Designing a minibinder against Sec6

The target is Sec6 from Neoptera, possibly just one domain of it, a subunit of the exocyst complex that tethers secretory vesicles to the plasma membrane. The site is a mostly helical surface with adjoining loops.

Target sequence: MVAVHHPVDTICITLDDYFQDYNHLRDKNFEYVINEAQNLVYKKYITAMLSKKVAFKNVEEAQQAATKIVKEANQIRSFFKKIAPEGVNVDWPFEVISMLAEVLRCQDVEMLSLDLHSVVAKCPDMSEEQLVRLVWLRGDVPRARLRDTVAIARASRPPPRANSHPSLFKHITFSDRLLSHFNL

Starting binder, 72 residues: PDEFDDLSPEERRALRRELLKQLNEADDDPEKAAELARKYVLNQFASPFDDLFDDFAFGGIFGDDDDDEEEA

Modelled complex:
């Protein structure tokens, strides 16, 4: 009999154990540290999602993945909601992940365009390449159409506005399967 | 690669202690405090958890299929 470890559970338990001592010293700097820990967790999650080497096999698999992504993001949100001081926005990164999951979940091409518009409007730091990678992950959009699909969504984006939320997409780079040999 | 890859474990601990000290000294500069906190968190967590983070979305149902497995 083998118990399956859930990676999100392990990360949350580790962070909780570490921050027990820091919570004891409570000051304004704890808020900064918790906020940056939340940012790191979500950036690593998005990086792992967008770095997946194999697209989903079909729409059903992509929808199952989207459901799991939202469940895991909700676990992360619930953890930080328990430990974070009031100055930390625990909801916005969850909203971001939920929008990405809806891009993966959507079957209708017309609704896909709407989901992409939402991502572009709310996440101006997400690059064209990152958007192409997200649409590619669905497995149902031909490679020849990926850039056009993303370009349509980006062409109608509203003007960028100052955003007080941290950048979750800045400096994310992809590990290319072919380039891994070159980078050794 | 992050800016901490070349440090020994002892050097990493010393850097973490120094970053927390500097963070306490940055009371009136929120941008500096946020950057110091970011460096502290990165030093503490990014490298030890890389494998666990890689498993987040890809464990279980949609983990990468083994592309080198083949039965002869």
């Amino acid at each position: 009999m083998v118990a399956v470890h859930h990676p999100v559970d392990t990360i949350c338990i580790t962070l909780d154990d570490y921050f027990q001592d820091y919570n004891h010293l409570r000051d304004k700097n704890f808020e900064y540290v918790i906020n940056e820990a939340q940012n790191l967790v979500y950036k690593k999650y998005i990086t792992a999602m967008l770095s997946k080497k194999v697209a989903f096999k079909n729409v059903e698999e992509a929808q199952q993945a989207a459901t799991k992504i939202v469940k895991e993001a909700n676990q992360i949100r619930s953890f930080f909601k328990k430990i974070a001081p009031e100055g930390v926005n625990v909801d916005w990164p969850f909203e971001v992940i939920s929008m990405l999951a809806e891009v993966l979940r959507c079957q209708d091409v017309e609704m896909l365009s709407l989901d992409l518009h939402s991502v572009v409007a709310k996440c101006p730091d997400m690059s064209e390449e990152q958007l192409v990678r997200l649409v590619w992950l669905r497995g149902d959009v031909p490679r020849a159409r990926l850039r056009d699909t993303v370009a349509i969504a980006r062409a109608s984006r509203p003007p960028p506005r100052a955003n007080s939320h941290p950048s979750l997409f800045k400096h994310i780079t992809f590990s290319d399967r072919l380039l891994s040999h070159f980078n050794l | 690669p992050d800016e901490f890859d070349d440090l020994s474990p002892e050097e990493r601990r010393a850097l973490r202690r120094e970053l927390l000290k500097q963070l306490n000294e940055a009371d009136d500069d929120p941008e500096k405090a946020a950057e110091l906190a970011r460096k502290y968190v990165l030093n503490q967590f990014a490298s030890p958890f890389d494998d666990l983070f890689d498993d987040f979305a890809f464990g279980g149902i949609f983990g990468d299929d083994d592309d080198d497995e083949e039965e002869a």

All structures and binding effects here are inferred by computation, not observed. Mutations are always in the binder, and each variant is built on and compared with the working design, meaning the best so far.

Taken alone, the variant with P30->Y and V41->L is predicted to bind far less tightly than the starting design. It has no reliable placement on the target. Binder V41, in the second helix, normally nestles among target V33, E36, A37 and L40, so leucine may crowd that spot, though the tyrosine could also be responsible.

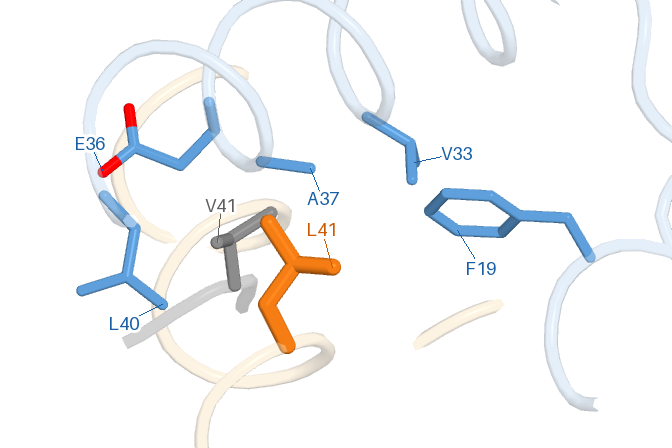
V41->L near target F19, V33, E36, A37 and L40, with the old side chain gray, the new one orange and target residues blue. Dashes in these pictures mark polar contacts in a single prediction; the text goes by what most predictions agree on, which may be fewer bonds.

If P48->F and F49->L are made, the binder is predicted to bind better. Proline 48 had no lasting contact, whereas phenylalanine covers target T10, I11 and T14. Position 49 trades target T14 and L15 for I11, L40, V41 and K44. The pair probably buries more nonpolar surface, and removing a proline may help the second helix. Both are carried forward.

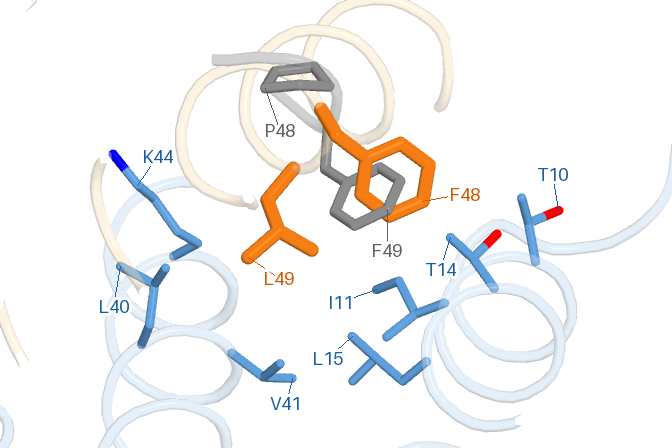
P48->F and F49->L with target T10, I11, T14, L15, L40, V41 and K44.

The combination of D27->W and A37->F is expected to weaken the complex greatly. No dependable binding arrangement emerges. Tryptophan cannot keep the binder loop's salt bridge to target R26, and phenylalanine may not fit where alanine lies against target Y32 and V33.

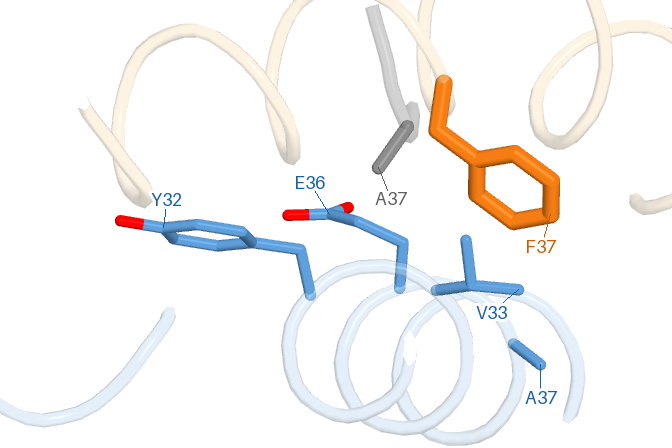
A37->F laid onto the earlier pose, beside target Y32, V33, E36 and A37.

Together, A26->V, A34->K, A46->T and L52->Q appear to improve predicted binding. Loop residue 26 gains backbone hydrogen bonds to target R26 and N29, and binder Q44 gains a hydrogen bond to target Y18. The other mutated positions keep their partners, with Q52 still on target T10 and I11. A better-seated loop is a plausible explanation, but no mutation is isolated. All four join the working design.

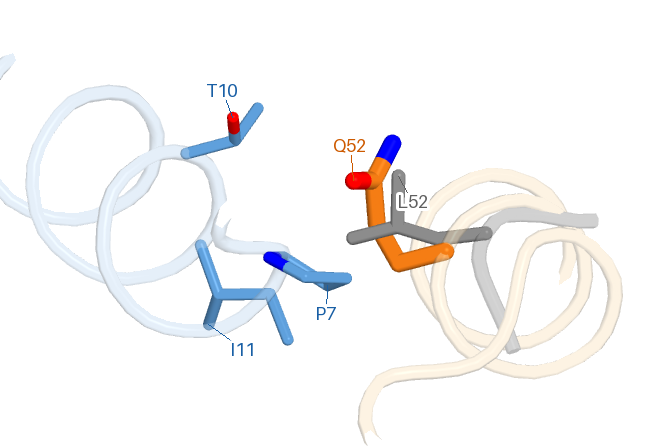
L52->Q beside target P7, T10 and I11.

With L20->K, L23->V and F45->I, the binder falls far below the working design in predicted binding. In the first helix, K20 moves from target Y22 and L25 to D21 and H24, while V23 loses touch with the target. The binder shifts, and its loop loses bonds to target R26. Isoleucine 45 still reaches target L15, Y18 and F19, but may fill that space less well than a ring.

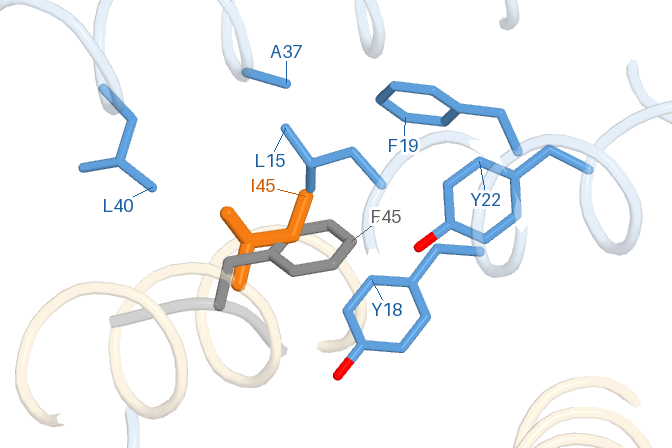
F45->I among target L15, Y18, F19, Y22, A37 and L40.

The variant with P1->F, L20->Y, L23->Y and A72->I is predicted to bind less tightly than the working design. The binder moves, and both tyrosines touch only target L25, giving up Y22 and the backbone hydrogen bond to N29. The rings may be too bulky here. At the binder's ends, F1 finds no partner and I72 meets target R177.

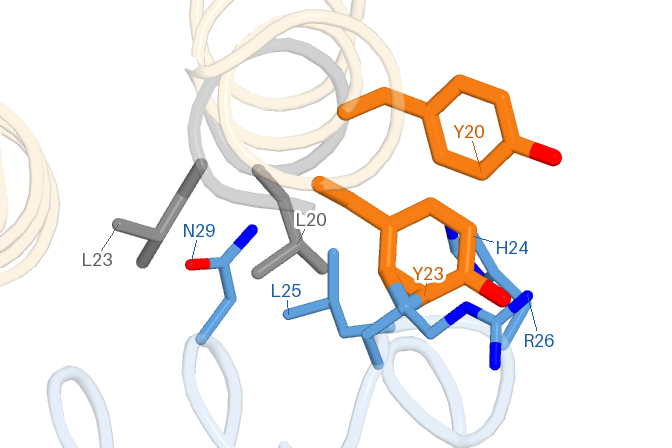
L20->Y and L23->Y near target H24, L25, R26 and N29, with the old binder laid onto the new pose.

If L20->Y, L49->E and D64->Y go in, binding is predicted to be worse. Y20 keeps the leucine's partners and Y64 stays free, but E49 drops out of the largely nonpolar patch around target I11, L40 and V41. Burying a carboxylate there is probably costly. The binder also shifts, pulling its F45 off target Y18 and F19.

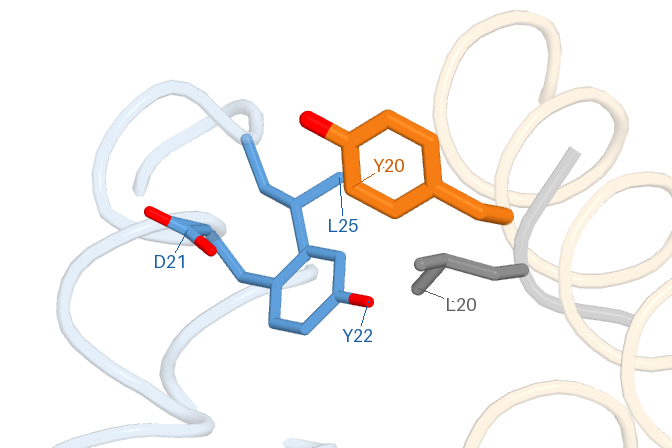
L20->Y beside target D21, Y22 and L25.

Pairing Q44->F with F45->I is expected to weaken the complex sharply. Phenylalanine 44 cannot make the glutamine's hydrogen bond to target Y18 and only grazes it. Isoleucine 45 exchanges target F19 for L40. Either the lost polar contact or the lost aromatic packing could matter.

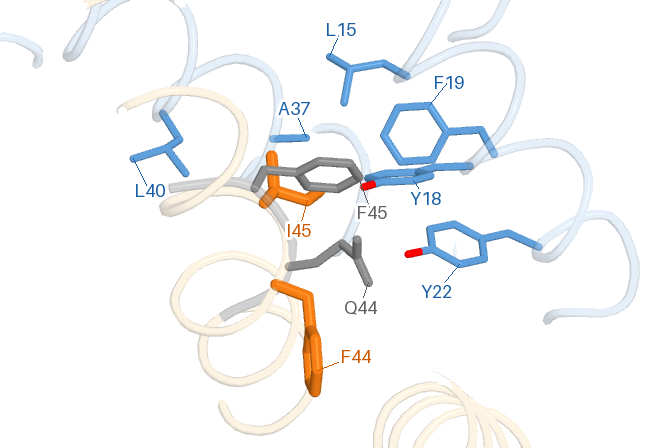
Q44->F and F45->I with target L15, Y18, F19, Y22, A37 and L40.

F58->L with I61->L appears to have little effect on modelled binding, so the working design stays. Binder F58 only brushed target A48, and I61 rested on target A65. Neither leucine keeps a contact, which suggests these contribute little.

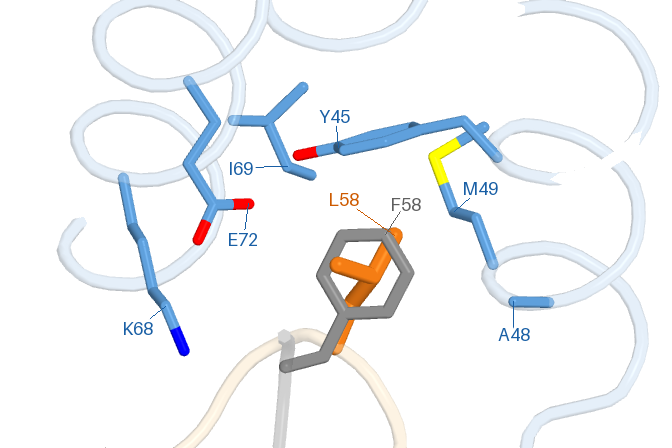
F58->L near target Y45, A48, M49, K68, I69 and E72.

Given F62->M and D64->F, the binder is predicted to perform about like the working design. Position 62 lets go of target I69, and position 64 is unengaged before and after. The binder's tail seems only loosely involved.

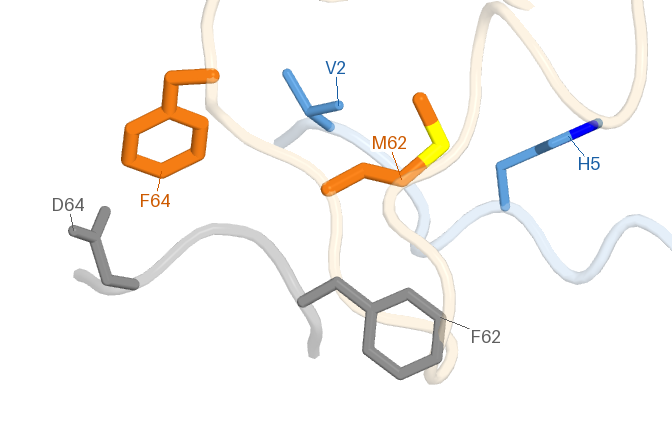
F62->M and D64->F, with target V2 and H5 drawn and the old binder laid onto the new pose.

The N24->S and L49->M variant is computed to bind about as tightly as the working design. Serine has only a faint contact with target L25, but methionine keeps the leucine's partners and adds target L15. A flexible hydrophobic side chain evidently fits at 49. Neither mutation is kept.

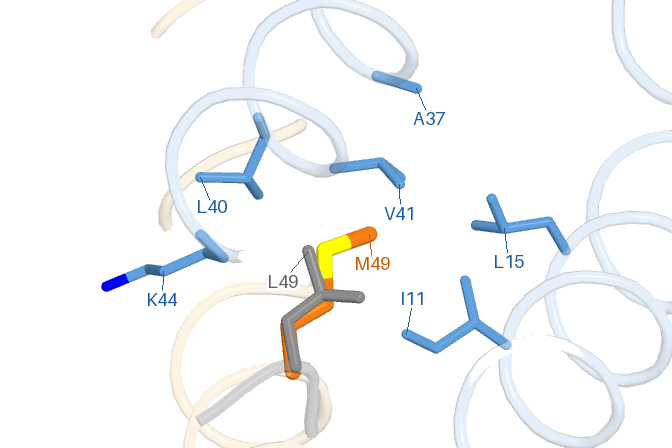
L49->M among target I11, L15, A37, L40, V41 and K44.

If A33->F, F45->A, F58->M and F62->A are combined, the binder is predicted to bind much worse. Alanine 45 abandons target L15, Y18 and F19, probably leaving a hollow. F33 swaps target Y32 for L25, N29 and V33, and the shifted binder loses its L23 contacts. M58 touches nothing, while A62 moves from target I69 to F56.

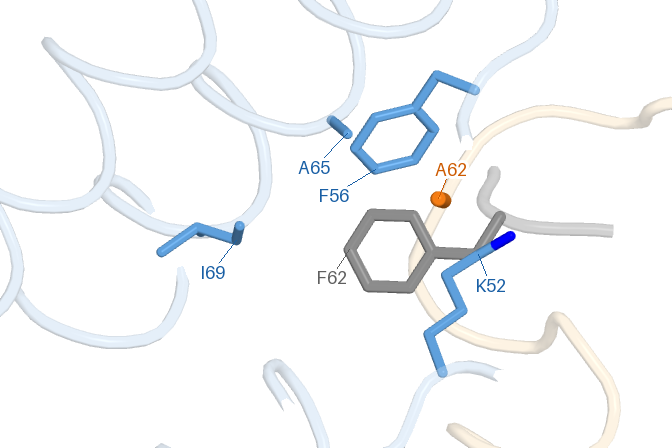
F62->A near target K52, F56, A65 and I69.

F53->M plus D68->T is expected to leave the complex essentially unchanged, and is not adopted. Methionine loses target I11 but still lies along K44, Y45 and A48, so the ring seems dispensable. Position 68 remains out of contact.

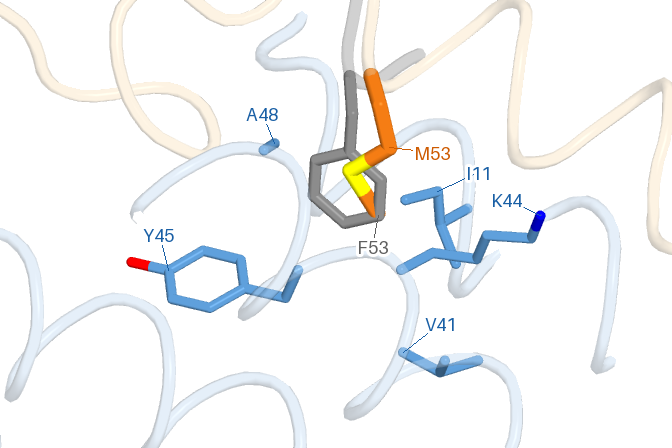
F53->M with target I11, V41, K44, Y45 and A48.

D64->E with A72->V appears to make no real difference to predicted binding. E64 comes near the like charge of target E61, and V72 touches target K53. Both tail contacts may be too fleeting to matter.

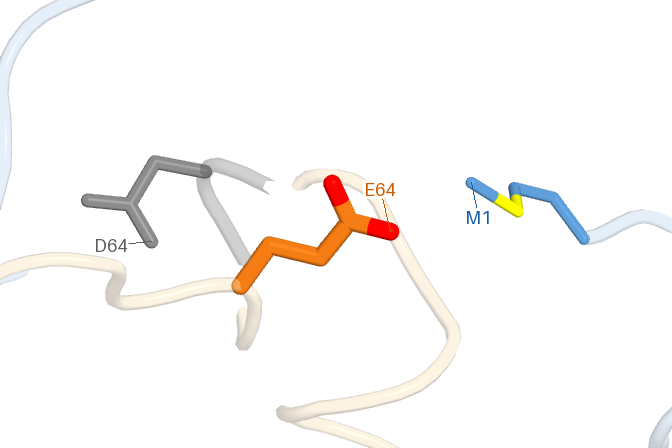
D64->E, with target M1 drawn and the old binder laid onto the new pose.

Carrying D27->W, F45->I, Q52->S and D54->E, the binder is computed to underperform the working design by a wide margin. W27 gives up the salt bridge to target R26 and lies against K28 and N29. I45 loses target F19, S52 loses target T10, and E54 stays unengaged. The binder shifts, and a poorer fit at both the loop and position 45 may be why.

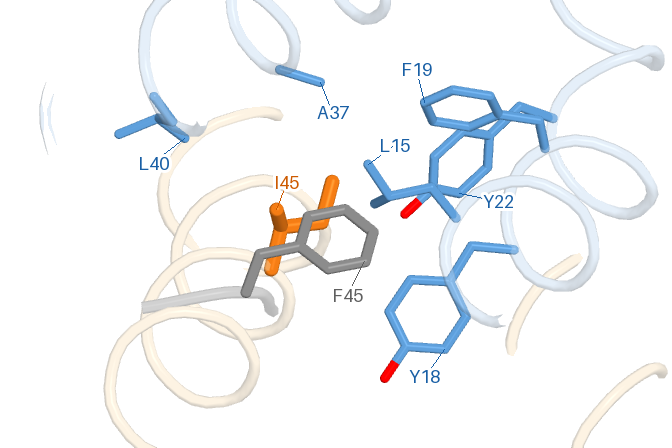
F45->I beside target L15, Y18, F19, Y22, A37 and L40.

The variant with A37->R, Q44->P, D55->Y and G63->R is expected to bind far less tightly. The model cannot settle on a placement. Arginine puts bulk and charge against target Y32 and V33, while proline removes the hydrogen bond to target Y18 and may kink the helix. Positions 55 and 63 had little or no contact to lose.

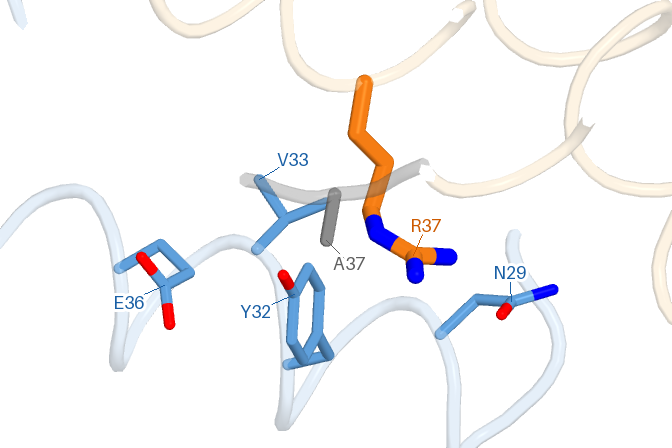
A37->R near target N29, Y32, V33 and E36.

If N24->E, P30->E and Y40->F are introduced, the binder is predicted to bind better. E24 keeps target L25 and adds a hydrogen bond to H24. F40 stays against target Y22 without hydrogen bonding to it, and binder Q44 takes over that bond, releasing its own to target Y18. E30, like the proline, only skims target Y32. The rearranged polar contacts may explain the gain, and all three are carried forward.

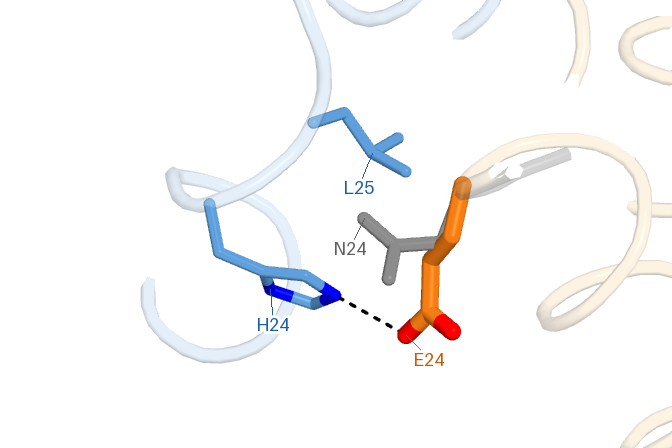
N24->E beside target H24 and L25.

The set D27->P, A37->I and V41->A is expected to weaken the complex severely. P27 leaves target R26, and I37 extends to target N29. Position 41 moves from target V33, E36, A37 and L40 to Y18 and Y22, and the displaced binder loses its hydrogen bonds to target H24 and from L23 to N29. Enlarging 37 while shrinking 41 probably spoils the helix's fit.

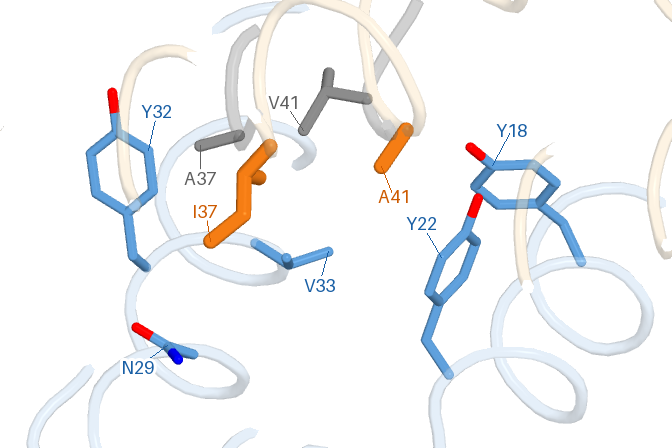
A37->I and V41->A with target Y18, Y22, N29, Y32 and V33, the old binder laid onto the new pose.

The best design overall carries N24->E, A26->V, P30->E, A34->K, Y40->F, A46->T, P48->F, F49->L and L52->Q. It is predicted to bind far better than the start, with a confidently modelled interface.

Final sequence: PDEFDDLSPEERRALRRELLKQLEEVDDDEEKAKELARKFVLNQFTSFLDDQFDDFAFGGIFGDDDDDEEEA

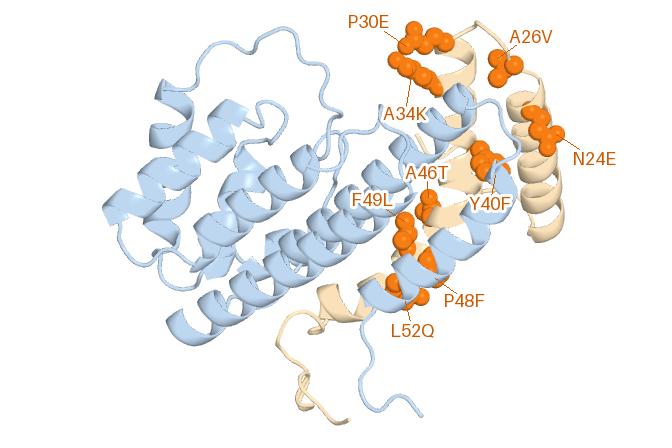
The whole final complex, with the target pale blue, the binder pale orange and side chains that differ from the start as orange spheres.

For this target, the predictions favor a long binder helix with a closely fitted hydrophobic face. That means alanine at 37 against target Y32 and V33, valine at 41 by target V33 and L40, and phenylalanine at 45 against target L15, Y18 and F19. Every variant altering one of these fares far worse, although always with other mutations present. Further along, the models favor phenylalanine at 48 over target T10, I11 and T14, and leucine or methionine at 49, with phenylalanine or methionine at 53.

Around that core, they favor glutamine at 44 for hydrogen bonding to a target tyrosine, phenylalanine at 40 on target Y22, glutamate at 24 facing target H24, and leucines at 20 and 23. In the loop, they favor V26 with its backbone bonded to target R26 and N29, and D27 beside target R26. The things to avoid are bulk at 37, resizing 41, losing the ring at 45, charge at 49 and proline at 44. Mutations from position 58 onward show little predicted effect on their own.